# Side-chain choices in a minibinder for a Mesorhizobium hydrolase

One phenylalanine stands out in this site on the target, an alpha/beta fold hydrolase from Mesorhizobium. Our 67-residue starting minibinder surrounds it with hydrophobic side chains.

Target sequence: MTTYVLVHGAWHGGWCWRKVARLLKAPGTDFYTPTLTGLGERVHLASPDIDLETHICDVLGVLETEDLKDVVLVGHSYAGIVVSAAADRAAGRIARVVYLDAIVPRDGQCLYDCASAKARDNFEEQARVGGEGWRIPASAATVQFLGLKEETDVSWVMPKLNAHPIRTFRDPVKLSANFPQMPRTYINCIGDKPLGQPKSAQAADIEDYHELQTGHDAMVTAAVDVAKLLSRIAEDTTA

Starting binder: MKLTDEQIEEILRELFKEGTLSELVWLFMFGPDDELDPIFFIVQDQLYNYLNRVTTYGQLKRLLKEN

Predicted starting complex, target first:
């Protein structure tokens, strides 16, 4: 029995895993694609009060309410922070954390500690001018960062992106001194990175390391490769 | 050096056609903060800021398919 929990990154929703989930669907496989509060089909809950703790609790809630154990917990992008905190708090439920081109935080870091100063300043400005001071709108800059180049990918993804609650980028994560209590995997999407570097220096500490020749939204642009890799990682975890 | 909207749009279309626009945006977001060539950083800022004004698929489609 393999159980996946697939956690989307900034601006997305559980919908972004649709292709990967269909490819992972098999006897003995169970999967969850929670949508973080204020995003995706839960955009009606968007408010200035949404913060990093809100999103951590969204993931913990799924783990606890569904009585999940031996979970392969996958975080995309921003959600590397969310899944790290959730795995730390619910370690007895997690078999492995998988970082899909995601942030691997240290205790006390926020997303801004992992981005350029120019990106931080631009996010703050975009929230101020187009997000009422509390959420960052998606834009063509977002689409390009996500590595969405094909018209079918852009036309599918871009209309589904929602403005992202900015407090989740400012809040430092709290991780216990013994994190990680479980094995971790890093998947680096190198197709748009001139230097091939992952977003976080701590990614270098993760021994189980893979590369995909695709853009940041690999669950969209390379869904077959992502599904195959996740299946292999899960098999190795439960063997 | 300040570019007109028309000049920015032409550059964006060329970068997209070449397949390098996503790399430029990635460098803006996660690249080093060093200033190897101030002219390139100024142009990069203007391109990135223009892209932030394009918020719908319809707007993006028109931008990238102009001419």

That phenylalanine is target F145, met by the binder's second helix. Computation, not experiment, supplies every structure here and every verdict on whether binding rises, falls or holds. Mutations are always in the binder, and each design is built on and compared with the reference, the best design so far.

1. D33E lengthens a loop aspartate that hydrogen-bonds to the backbone of target A117. With D33E present, the binder's grip is predicted to stay about the same. The glutamate only grazes target S116, A117 and K118, suggesting that the original bond contributes little. The start remains the reference.

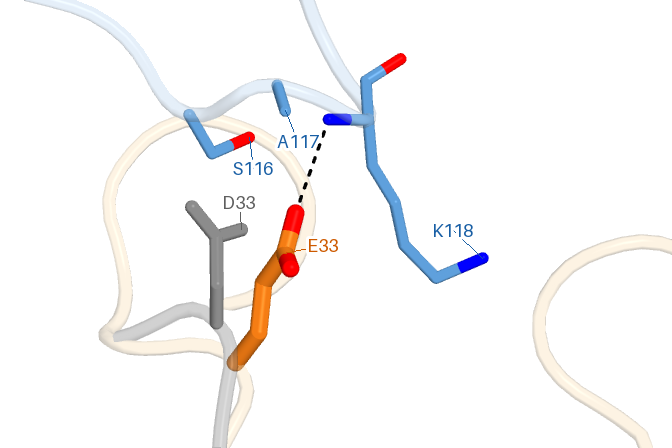
D33E near target S116, A117 and K118, with the old side chain gray, the new one orange and target residues blue. Throughout, dashed lines are the polar contacts of just the one model drawn; the text goes by what most predictions agree on, which may be fewer bonds.

2. E23H replaces a helix 2 glutamate lying against target D192 and P194. Set against the reference, this design is indistinguishable in computed binding. Histidine keeps only the P194 contact, so touching D192 from here seems dispensable. We keep E23.

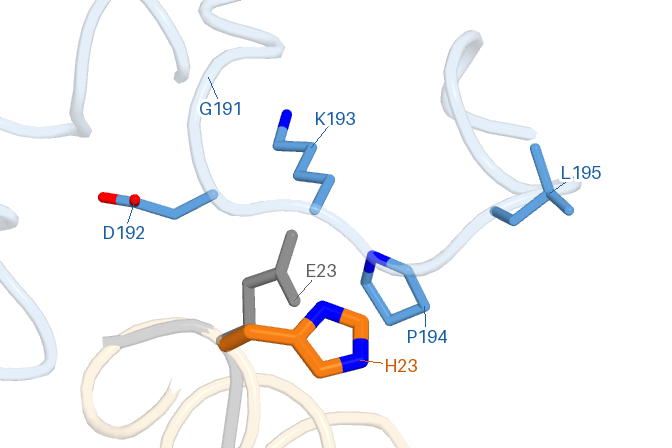
E23H beside the target stretch from G191 to L195.

3. L60Y changes a helix 4 leucine resting on target A140 and V143. The prediction is that this design binds better. Tyrosine contacts target V143, V154 and M158, so its larger ring probably covers hydrophobic surface beyond leucine's reach. This becomes the reference.

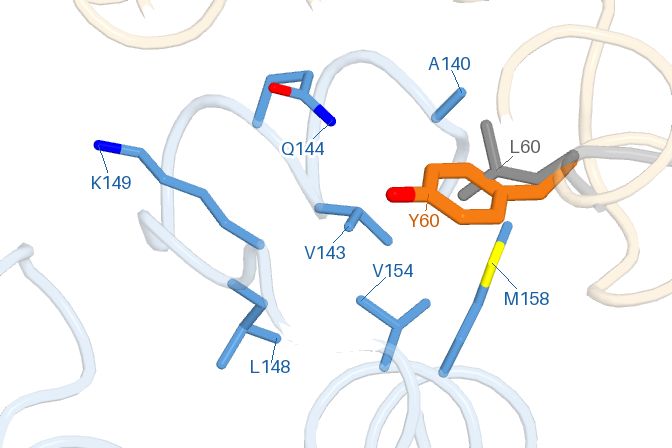
L60Y among target A140, V143, Q144, V154 and M158.

4. G31V+K65F alters a loop glycine that brushes target S116, and a helix 4 lysine that meets target E151 and hydrogen-bonds to the K149 backbone. As a result, predicted affinity is gained. The backbone of binder V31 bonds to target K118, while F65 lies across target E150, E151 and V154. Either change could contribute, and both pass into the new reference.

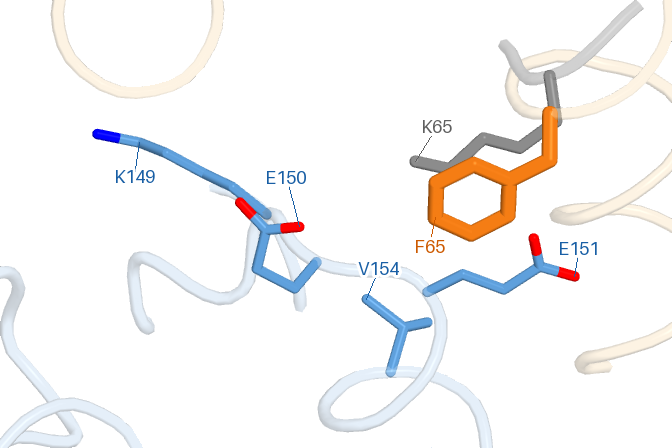
K65F with target K149, E150, E151 and V154.

5. N52H+F65N removes that ring from target E150, E151 and V154, and replaces a helix 3 asparagine that touches target Q126 and bonds to S139. The pair makes modelled binding weaker. Binder H52 hydrogen-bonds to both Q126 and S139, but N65 scarcely reaches E151. Lost ring packing is a plausible cause, though the histidine may share the blame. Neither is kept.

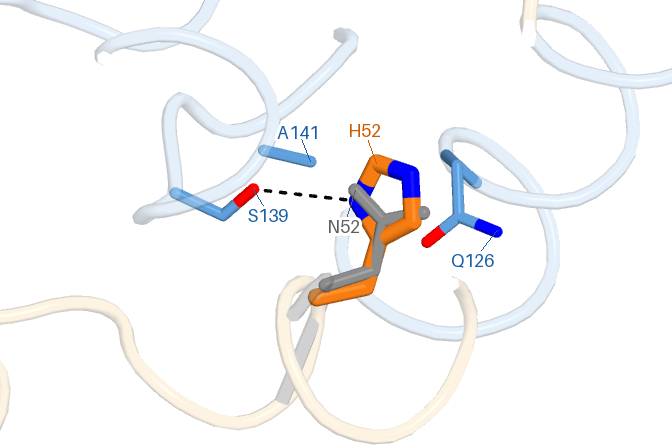
N52H with target Q126, S139 and A141.

6. S22D+F28R changes helix 2, where the serine hydrogen-bonds to target Q144 and touches D192, and the phenylalanine's backbone bonds to target K118. With both present, the binder's hold is expected to loosen. Binder D22 gains a salt bridge to target K149, and R28 a hydrogen bond to target N122. However, each sits near a like charge, target D192 and K118 respectively, and the Q144 bonds disappear. These costs may outweigh the gains, and the reference stands.

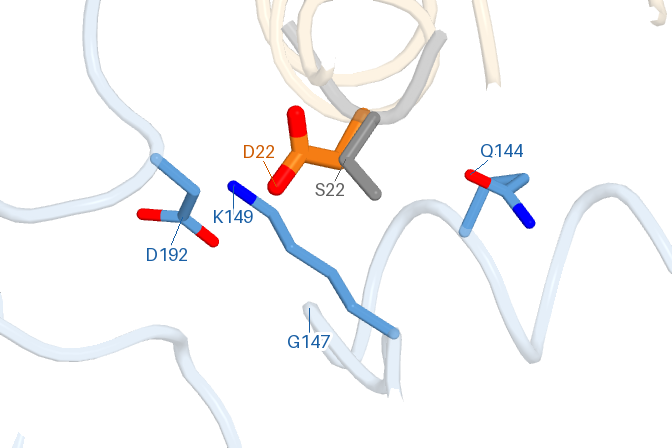
S22D with target Q144, G147, K149 and D192.

7. F65K returns lysine to the position covering target E150, E151 and V154, leaving binder V31 in place. Compared with the reference, its predicted binding is inferior. Lysine regains the bond to the target K149 backbone but gives up E150 and V154. This single mutation isolates position 65, where broad packing appears worth more than that hydrogen bond. F65 stays.

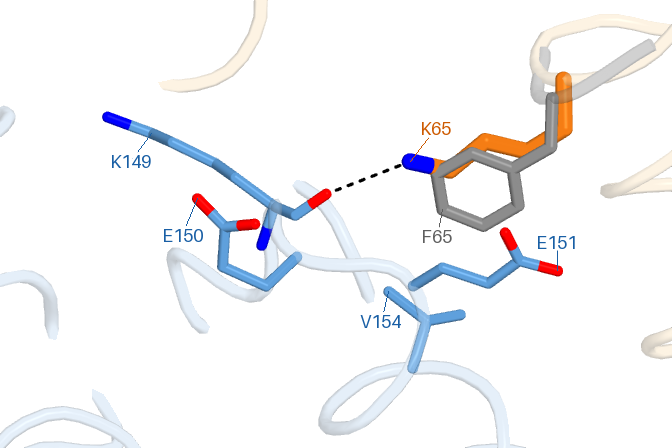
F65K with target K149, E150, E151 and V154.

8. F41V shrinks a helix 3 residue that has no consistent contact with the target. Here the model says that the design binds better. Valine only skims target K118, so direct contacts do not explain the result. Binder F28 now settles against target K118 and N122, which may point to an indirect effect. F41V joins the reference.

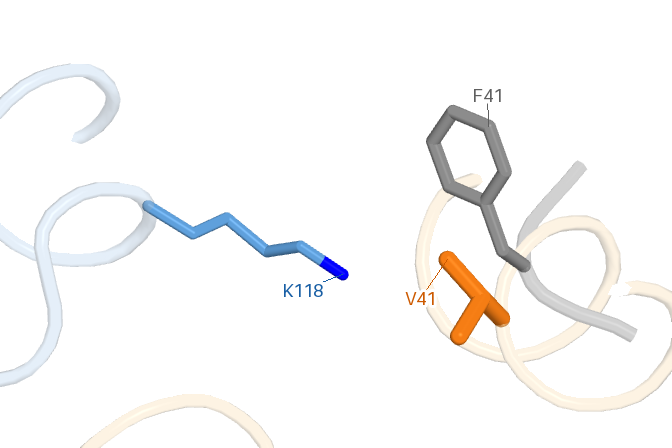
F41V near target K118.

9. L51H+Y60L changes two packed residues. The helix 3 leucine rests on target A140 and A141, with a backbone-to-backbone bond to A140, while the tyrosine spans target A140, V143, V154 and M158 and bonds to Q144. As a result of the pair, a great deal of predicted affinity is lost. The binder cannot be placed reliably, so its new contacts are unknown. Design 3 already favors tyrosine at 60, and polar histidine may suit the alanine patch poorly, but their shares cannot be separated. Both mutations are dropped.

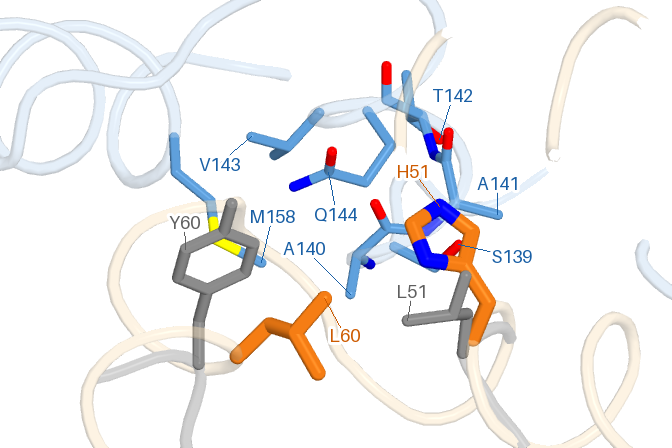
L51H+Y60L laid onto the earlier design's pose, near target A140, A141, V143, Q144 and M158.

10. V25N+M29L alters helix 2, where valine touches target Q144 and F145, and methionine packs against target A119, F123 and F145. Together they make computed binding weaker. Both new residues keep the same partners, although binder W26 loses its contacts with target F145 and H216. A polar amide beside F145, or a poorer fit by branched leucine, could be responsible. The reference is unchanged.

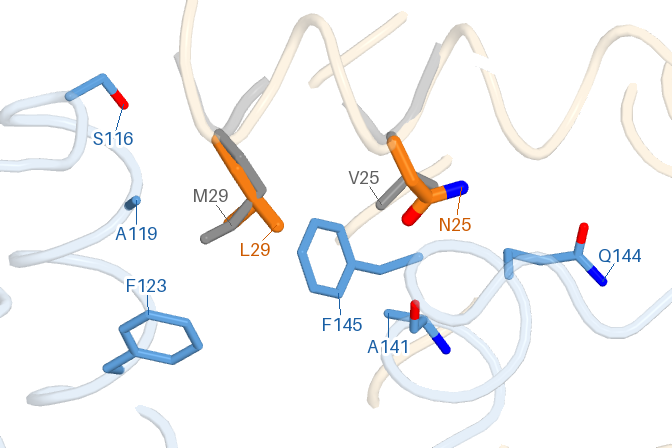
V25N+M29L with target S116, A119, F123, Q144 and F145.

11. D45L replaces a helix 3 aspartate that forms a salt bridge with target K118. With leucine there, the binder's grip is predicted to hold steady. The new side chain finds no lasting target contact, so the bridge seems expendable, perhaps because K118 has other binder partners. We retain D45.

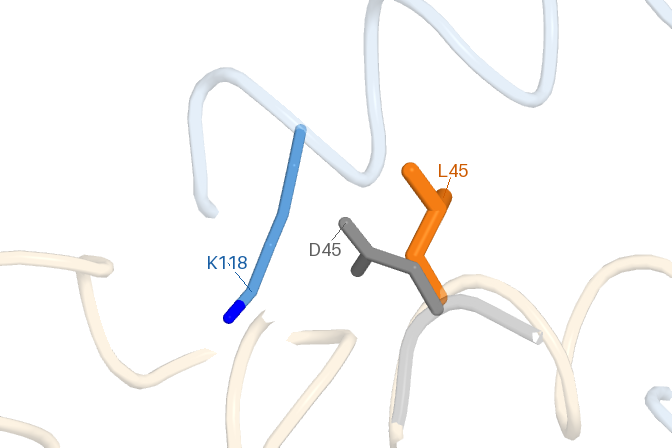
D45L near target K118.

12. Y48V removes a helix 3 ring lying on target N122 and A141. Set beside the reference, the design shows comparable modelled binding. Valine hardly reaches either residue, suggesting that this packing adds little. Y48 stays.

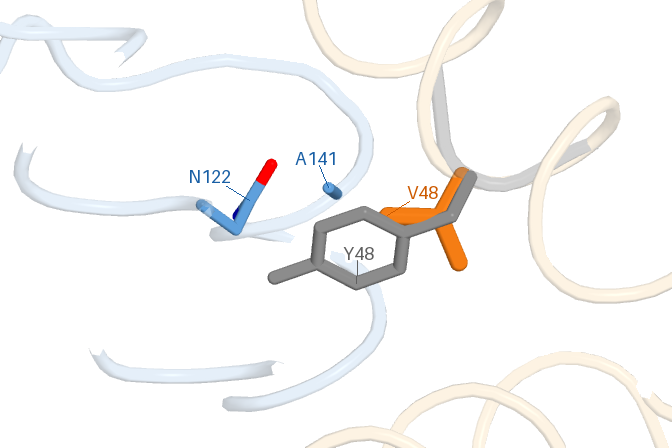
Y48V with target N122 and A141.

13. L47A trims a helix 3 leucine with no persistent target contact. The computed verdict is that it binds about equally well. Alanine makes no steady contact either, as suits a position outside the interface. The mutation is not carried forward.

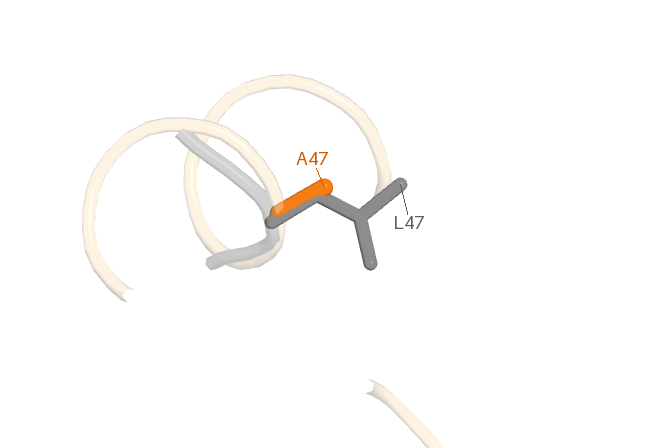
L47A, with no target residue close enough to be drawn.

14. Y57M replaces a helix 4 tyrosine that hydrogen-bonds to target E151 and contacts V154, S155 and P159. Predicted affinity is neither gained nor lost as a result. Methionine lies against target V154, S155 and M158, perhaps trading one useful set of contacts for another. We keep Y57.

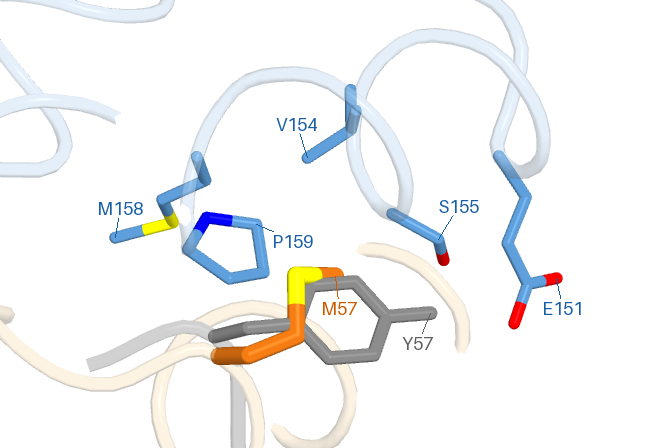
Y57M with target E151, V154, S155, M158 and P159.

15. S22E+V54I changes the serine bonded to target Q144, and a loop valine that holds target A140 through packing and a backbone bond. The pair makes little difference to expected binding. Isoleucine preserves both A140 interactions, while glutamate trades the Q144 bonds for a salt bridge to target K149, despite the nearby negative charge of D192. An acid at 22 can thus be tolerated, which cautions against blaming design 6 on that charge alone. Neither mutation is adopted.

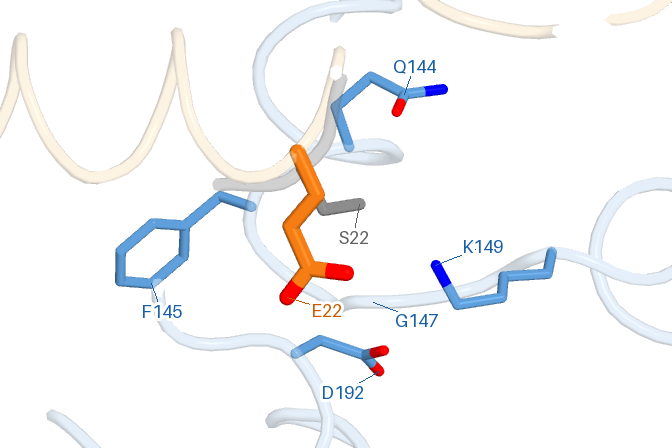
S22E with target Q144, F145, G147, K149 and D192.

16. Y57H puts a smaller ring where tyrosine meets target E151, V154, S155 and P159. Against the reference, its predicted binding is much the same. Histidine hydrogen-bonds to S155 and touches P159, again suggesting that several kinds of contact serve here. The reference stands.

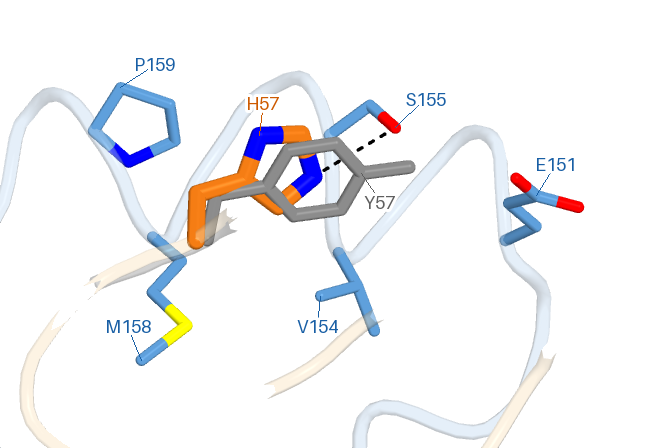
Y57H with target E151, V154, S155, M158 and P159.

17. F30L changes a helix 2 ring resting on target A115 and F145. By the model's account, this design binds about as well. Leucine merely brushes target C114 and S116, so the ring appears nonessential, possibly because neighboring binder residues still cover F145. F30 is retained.

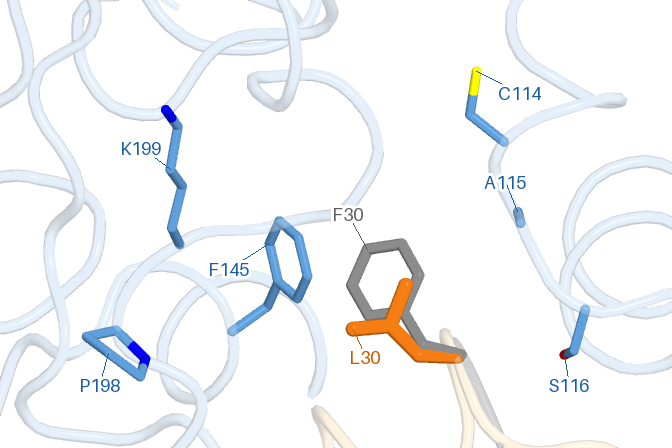
F30L with target C114, A115, S116 and F145.

18. F65Y adds a hydroxyl to the ring over target E150, E151 and V154. With tyrosine present, the binder's hold is expected to remain similar. It packs against E151 and hydrogen-bonds to the target backbone at K149 and E151, which may compensate for reduced packing. F65 stays.

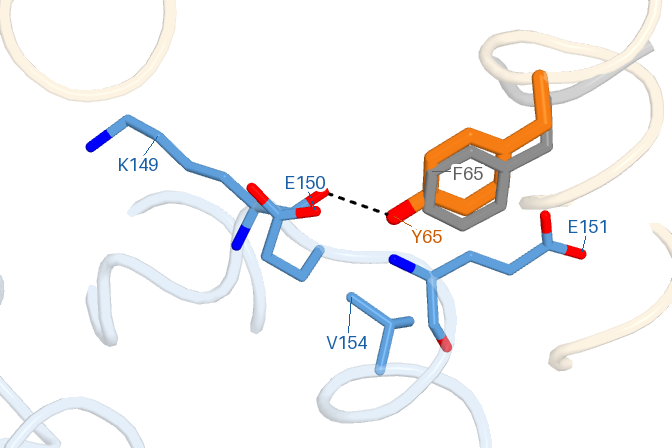
F65Y with target K149, E150, E151 and V154.

The best overall is design 8, which carries G31V+F41V+L60Y+K65F. Its interface is modelled with confidence, and it is predicted to bind far better than the start.

Final binder: MKLTDEQIEEILRELFKEGTLSELVWLFMFVPDDELDPIFVIVQDQLYNYLNRVTTYGQYKRLLFEN

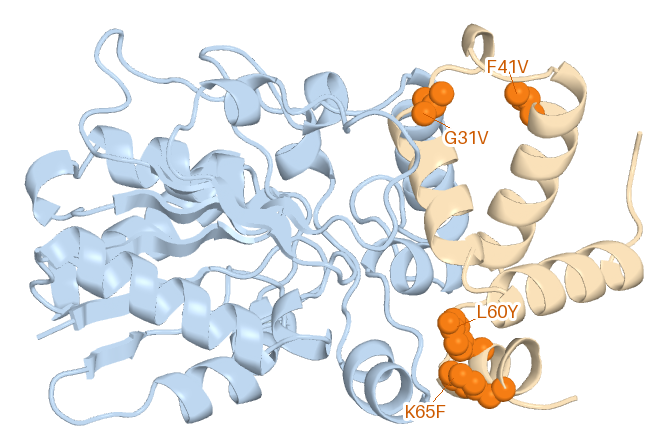
The final complex, with the target pale blue, the binder pale orange and side chains that differ from the start as orange spheres.

What does this target want from a binder? The predictions favor aromatic side chains on helix 4: tyrosine at 60, reaching the hydrophobic patch of target V143, V154 and M158, and phenylalanine or tyrosine at 65, against target E151. They also favor valine over phenylalanine at 41, for reasons the direct contacts leave open. V31 accompanies these residues without having been tested alone.

The modelled interface further rests on binder V25, W26 and M29 around target F145, and on binder L51 and V54 at target A140. The predictions favor keeping these nonpolar groups intact, though the evidence comes from paired mutations and W26 is never varied. Binder positions 23, 30, 33, 45, 47, 48 and 57 tolerate the substitutions tried. The choices to avoid are leucine at 60, lysine at 65, and the pairs N52H+F65N, S22D+F28R, V25N+M29L and especially L51H+Y60L, all of which are predicted to weaken binding.